The starting design is a nanobody that sits against the helices of a TPR domain protein from Methanosarcina sp. Kolksee.

Target sequence: MGRYEEAIIAYDKAIETGPKYIHAWNNKGIALYCLGRYEEAIITYKKALEINPKYVPAWNRKGNAFNDLGRYEEALQAYEKALEIDPKYVYAWHNKGIALENLGRHEEASACYKRAEELKNK

Starting nanobody: QVQLQESGGGLVQAGGSLRLSCAASGSTFPIFRMGWYRQAPGKQRELVAHSTSDGIINYADSVKGRFTISRDNAKNTVYLQMNSLKPEDTAVYYCNAQDKNGGDNFLFYWGQGTQVTVSS

Modelled complex:
């Protein structure tokens, strides 16, 4: 049994004890994502977002899972929600650029990359 | 910062083989995930294959059994052996790397792309 599968078991136990512990849901989503189980990761991030709809990291990570599934419009929507909540979340700017690039929206992607670079230098 | 350098693309007859390679610089540790995406004219970029530093491998269904991804963690280099190539495999192939950036906040990096053209 690999490190990510063991982590999922541990997070499931934590969720069983405390079903509204957002970090357990979010971290389970990360482990699923690292295993390439993207749809399950999305479901798990949605649970974290039911607990706190303004939890920026889960919005960004849900976007990443959509992006890896080739569901680029849904990825874009998730990154935009992260940026609506926190316009300085550098990871979401960079990753929005990636989604836009995959959709063929190159000038918009370039603007997102530039914004991410500006935020990293501050 | 991670920088990606691709090589190995070209023109090949249907049924032929090509081997792509991509070397990452700017990290002294194995990059979490490296792999390949492709984009055919008029289509969206799609996953071909990726491999994590601890050996988790995923392939697109369209390439299973024909393509093999491998990596050299010491060199931060990923390879794509493409056998039994079809005209449908014609695309720009992009190296992709995903770095954890000191945690679980993944950043994606892209190479410049290498053209693979499979003639019938």

Numbering runs sequentially along each chain, not by an antibody scheme. The nanobody's CDR3 loop spreads across target Tyr33, Tyr91, His94 and Ile98. CDR1 and CDR2 reach target Tyr4, Cys34, Tyr38 and Asp68, while the framework leans on target Tyr72 and Asn102. All structures and outcomes here are computed by a structure prediction model, and real binding may differ.

What happens when the binder's CDR3 takes the mutation asparagine 105 to serine?

Result: Predicted affinity is much lower. Asn105 hydrogen-bonds to target Tyr89 and rests against target Tyr91, whereas the mutant cannot be placed confidently. Serine is also polar, but may be too short to reach these rings.

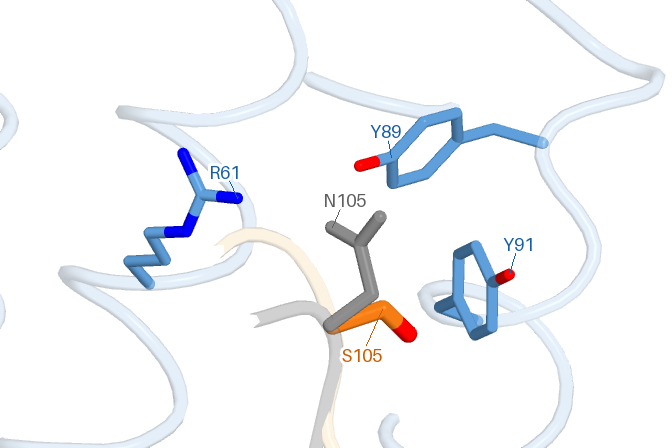
Asparagine 105 to serine, overlaid on the earlier pose near target Arg61, Tyr89 and Tyr91, with the old side chain gray, the new one orange and target residues blue. In every panel, a dashed line is a polar contact in that particular model; the description keeps to bonds found in a majority of the models.

How does isoleucine 56 to alanine, in CDR2, fare?

Result: The mutant is a poorer predicted binder. Ile56 nestles against target Tyr4 and Leu35, and with alanine the pose is uncertain. A lone methyl group probably covers too little of this hydrophobic patch.

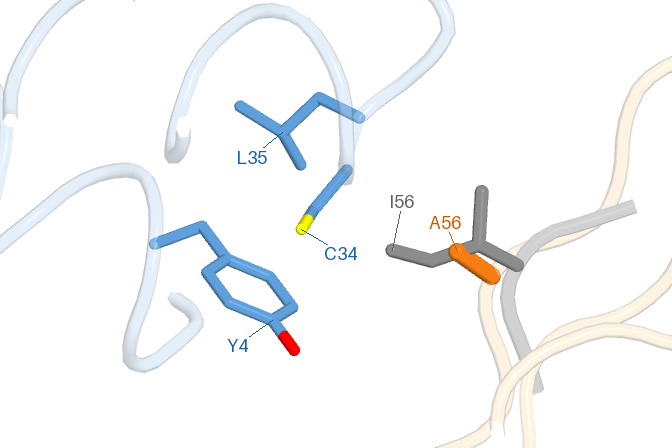
Isoleucine 56 to alanine, beside target Tyr4, Cys34 and Leu35.

What about threonine 52 to serine, also in CDR2?

Result: Predicted binding is reduced. Thr52 only grazes target Cys34, yet removing its methyl group leaves no reliable pose. So slight a contact does not explain the loss well.

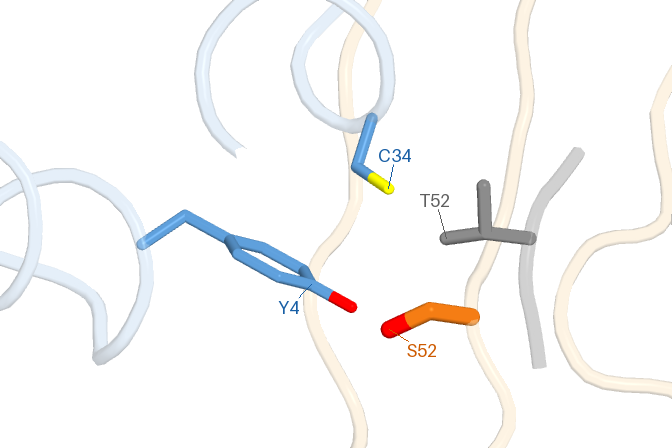
Threonine 52 to serine, near target Tyr4 and Cys34.

What does glutamine 98 to alanine do in CDR3?

Result: Predicted binding is essentially unchanged, and the starting design remains the running best. Gln98 lies against target Tyr33 and hydrogen-bonds to it, while alanine makes no lasting contact. That bond may add little, since polar groups must give up water to pair with each other.

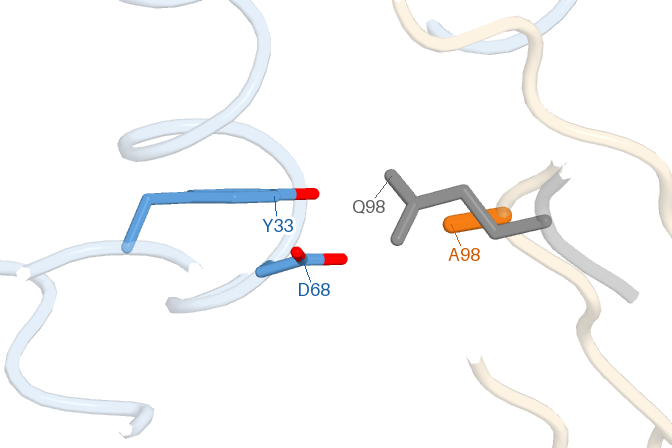
Glutamine 98 to alanine, with target Tyr33 and Asp68.

How does CDR3 respond to leucine 107 to isoleucine?

Result: The mutation is predicted to be harmful. Leu107 fits against target Tyr91 and His94, but the mutant's placement is doubtful. Isoleucine is the same size and branches closer to the backbone, so shape seems to matter here.

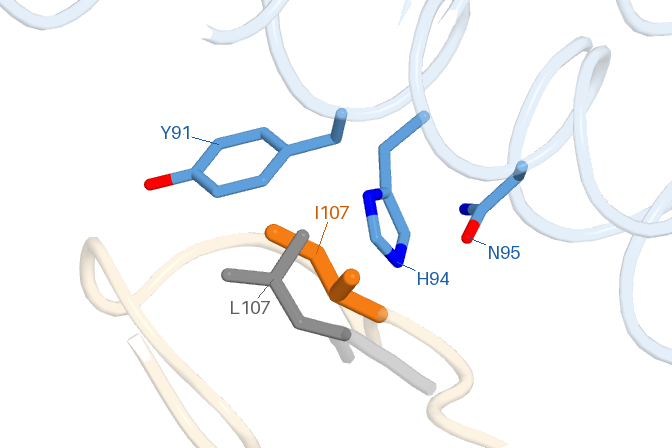
Leucine 107 to isoleucine, beside target Tyr91, His94 and Asn95.

What follows from aspartate 99 to threonine, in the same loop?

Result: Predicted affinity is higher, and this mutant becomes the running best. Neither residue touches the target consistently, so contacts do not explain the gain. An effect on the loop's shape or charge is possible.

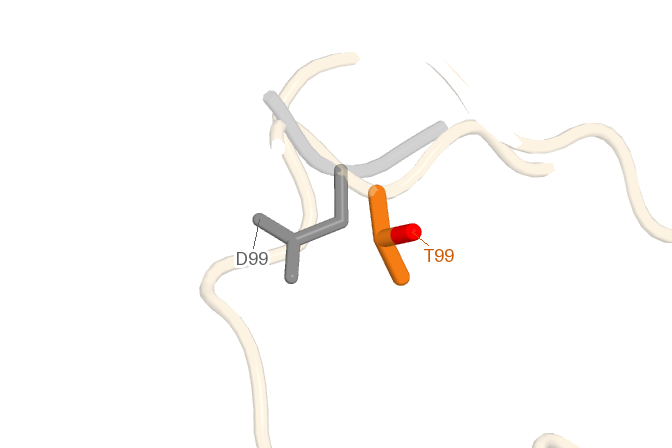
Aspartate 99 to threonine, with no target residue close enough to draw.

What if CDR1 takes the mutation arginine 33 to glutamate?

Result: Predicted binding is sharply reduced. Arg33 forms a salt bridge with target Asp68 and a hydrogen bond to target Tyr38, and the mutant has no dependable pose. Reversing the charge probably turns attraction to that aspartate into repulsion.

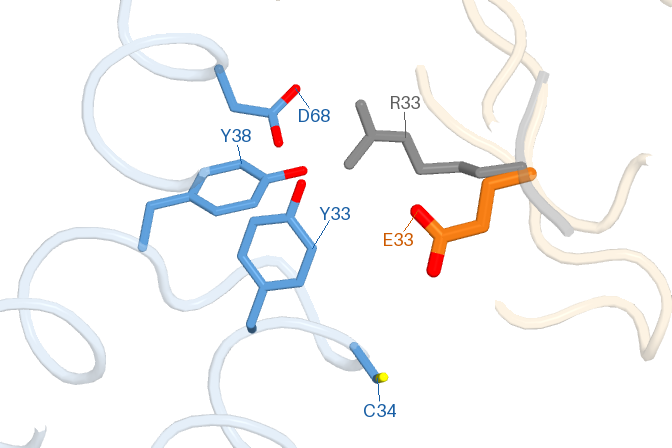
Arginine 33 to glutamate, overlaid on the earlier pose near target Tyr33, Cys34, Tyr38 and Asp68.

And arginine 33 to serine?

Result: This is a far poorer predicted binder than the running best, again with an uncertain pose. Serine is neutral, so repulsion cannot account for both mutants. The likelier shared cause is losing arginine's long, positive reach to target Asp68 and Tyr38.

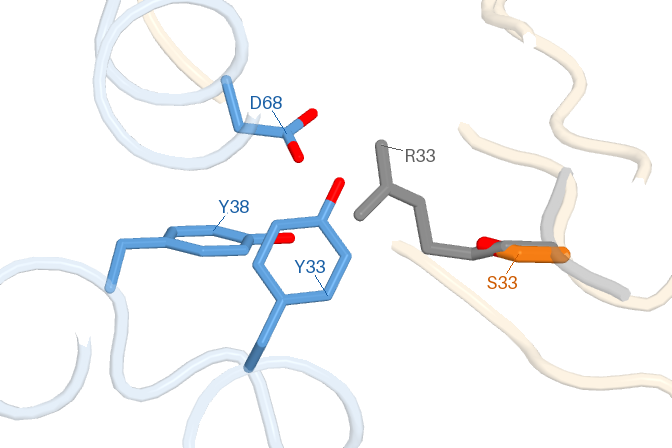
Arginine 33 to serine, overlaid on the earlier pose near target Tyr33, Tyr38 and Asp68.

Back in CDR2, what does threonine 52 to phenylalanine do?

Result: Predicted affinity is far lower. Threonine's light touch on target Cys34 gives way to a complex that cannot be modelled with confidence. The ring may be too bulky, and since serine also loses ground, the site appears to suit threonine's size and shape.

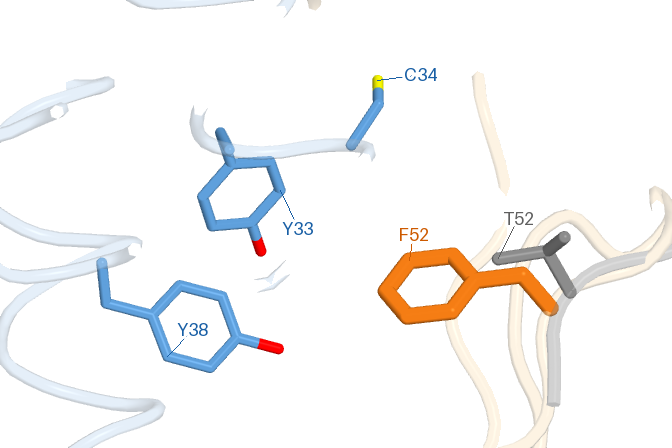
Threonine 52 to phenylalanine, near target Tyr33, Cys34 and Tyr38.

How does threonine 28 to lysine, in CDR1, turn out?

Result: The mutation is predicted to be harmless, but it is not carried forward. Neither side chain keeps in contact with the target, which fits the lack of effect.

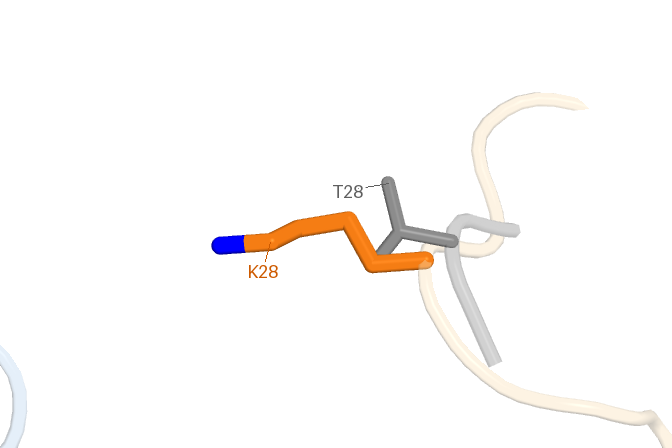
Threonine 28 to lysine, with no target residue near enough to show.

What about glutamine 98 to lysine in CDR3?

Result: Predicted binding is reduced. Lysine keeps glutamine's hydrogen bond and packing with target Tyr33. Elsewhere, binder Arg45 gains a backbone hydrogen bond to target Tyr72, but binder Phe108 loses its contact with target Asn67 and its backbone hydrogen bond to target Asn95. Because alanine is tolerated here, lysine's charge or length may be disturbing its neighbors.

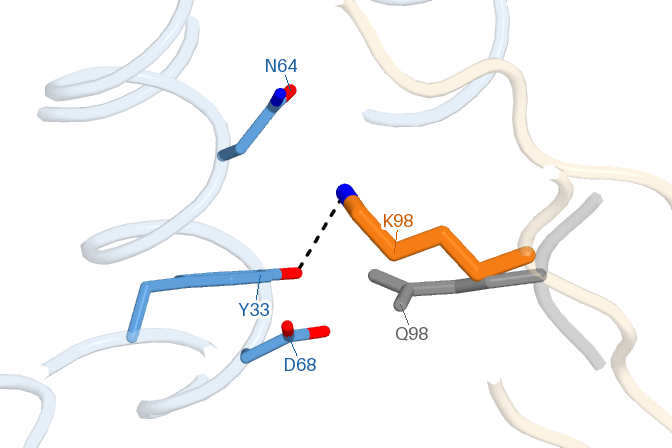
Glutamine 98 to lysine, with target Tyr33, Asn64 and Asp68.

Further along CDR3, what comes of asparagine 101 to aspartate?

Result: The mutant is a better predicted binder, and Asp101 joins Thr99 in the running best. Asparagine simply rests on target Tyr91, whereas aspartate hydrogen-bonds to it. A carboxylate is a good acceptor for a tyrosine hydroxyl, which may explain the gain. Binder Phe106 also picks up contact with target Cys34.

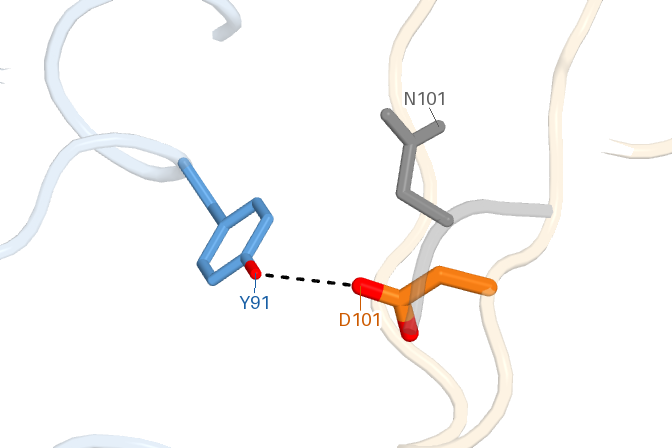
Asparagine 101 to aspartate, beside target Tyr91.

What happens with phenylalanine 108 to asparagine, near the end of CDR3?

Result: Predicted binding is improved, making this the running best. Phe108 lies against target Asn64, Asp68, Asn95 and Ile98, with backbone hydrogen bonds to target His94 and Asn95. Asparagine keeps only the His94 bond and the Ile98 contact, while binder Arg45 gains a backbone-to-backbone hydrogen bond with target Asn102. A small amide may suit these largely polar surroundings and let the framework settle closer.

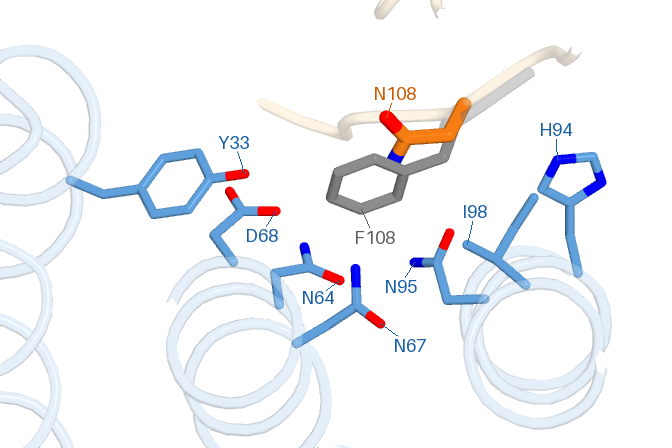
Phenylalanine 108 to asparagine, among target Tyr33, Asn64, Asn67, Asp68, His94, Asn95 and Ile98.

What does threonine 28 to lysine do on this running best?

Result: This time it is predicted to be very harmful. The CDR1 position still has no stable target contact. However, binder Arg45 loses its backbone bond with target Asn102, and binder Asn105 switches its hydrogen bond from target Tyr91 to Tyr89. These indirect shifts do not clearly explain so large a drop, but a mutation's effect can evidently depend on the rest of the design.

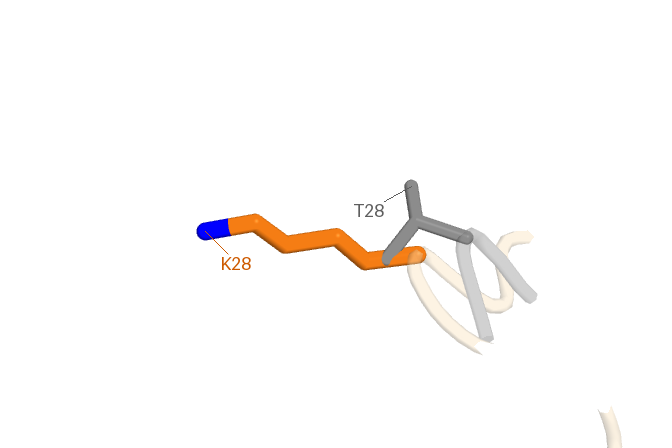
Threonine 28 to lysine, again with no target residue within drawing range.

How does asparagine 108 to aspartate fare in CDR3?

Result: Predicted affinity is lower. Aspartate preserves the contacts with target His94 and Ile98 but brings a negative charge close to target Asp68, so repulsion is the likely cause. Binder Arg45 also loses its backbone bond and packing with target Asn102.

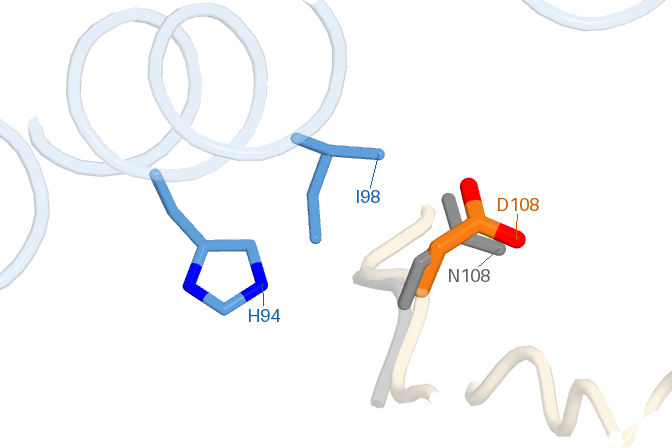
Asparagine 108 to aspartate, beside target His94 and Ile98.

What is the effect of phenylalanine 106 to arginine, in the same loop?

Result: Predicted binding is greatly reduced. Phe106 presses against target Tyr33 and Cys34, and with arginine no trustworthy pose emerges. A flexible, charged side chain is probably a poor substitute for a ring on this mostly nonpolar spot.

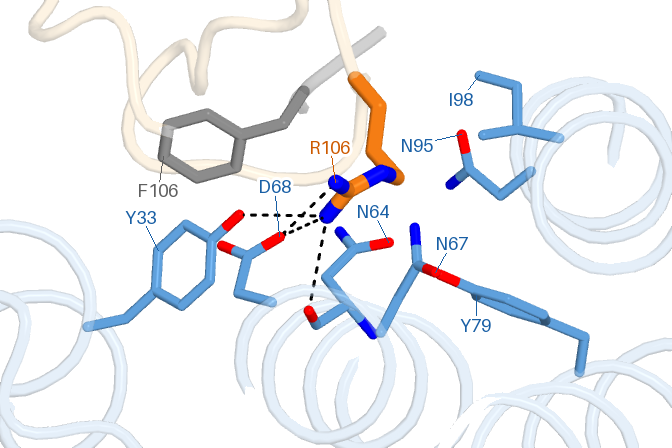
Phenylalanine 106 to arginine, with target Tyr33, Asn64, Asn67, Asp68, Tyr79, Asn95 and Ile98.

What does isoleucine 56 to proline do in CDR2?

Result: The mutant is a poorer predicted binder. Proline gives up isoleucine's hold on target Tyr4 and Leu35. Binder Asp54 also loses its hydrogen bond to target Tyr4, and binder Arg45 its backbone bond with target Asn102. As with alanine, lost hydrophobic cover is a plausible cause, and proline may also distort the loop.

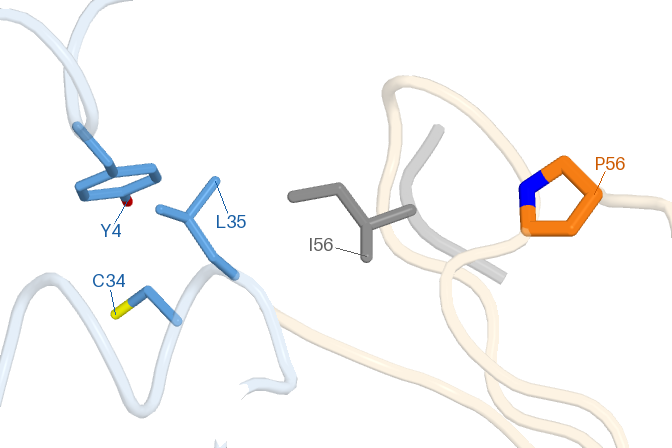
Isoleucine 56 to proline, near target Tyr4, Cys34 and Leu35.

The overall best design combines aspartate 99 to threonine, asparagine 101 to aspartate and phenylalanine 108 to asparagine. It is a far better predicted binder than the start, and its interface is modelled with confidence.

Final sequence: QVQLQESGGGLVQAGGSLRLSCAASGSTFPIFRMGWYRQAPGKQRELVAHSTSDGIINYADSVKGRFTISRDNAKNTVYLQMNSLKPEDTAVYYCNAQTKDGGDNFLNYWGQGTQVTVSS

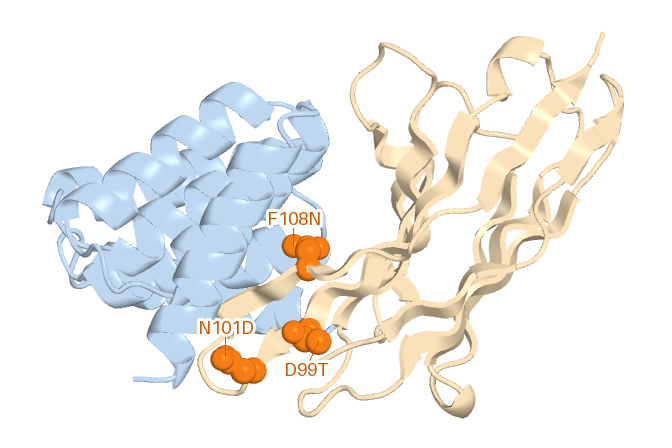
The whole final complex, with the target pale blue, the binder pale orange and the side chains that differ from the start as orange spheres.

For this target, the predictions favor a long, positive side chain at binder position 33, where arginine meets target Asp68 and Tyr38. They also favor well-shaped hydrophobic residues on the binder: Ile56 against target Tyr4 and Leu35, Phe106 against target Tyr33 and Cys34, and Leu107 against target Tyr91 and His94. Binder Asp101 and Asn105 supply hydrogen bonds to target Tyr91. Neutral asparagine does best of the residues tried at binder position 108, as does threonine at 52 and 99.

The predictions argue against negative charge near target Asp68, whether at binder position 33 or 108, and against trimming binder residues 33, 52, 56 or 105. Other things to avoid on the binder are a bulky ring at 52, proline at 56, lysine at 98, arginine at 106 and isoleucine at 107. Lysine at 28 is also disfavored once Asp101 and Asn108 are in place, so even a mutation away from the interface needs rechecking as the design changes.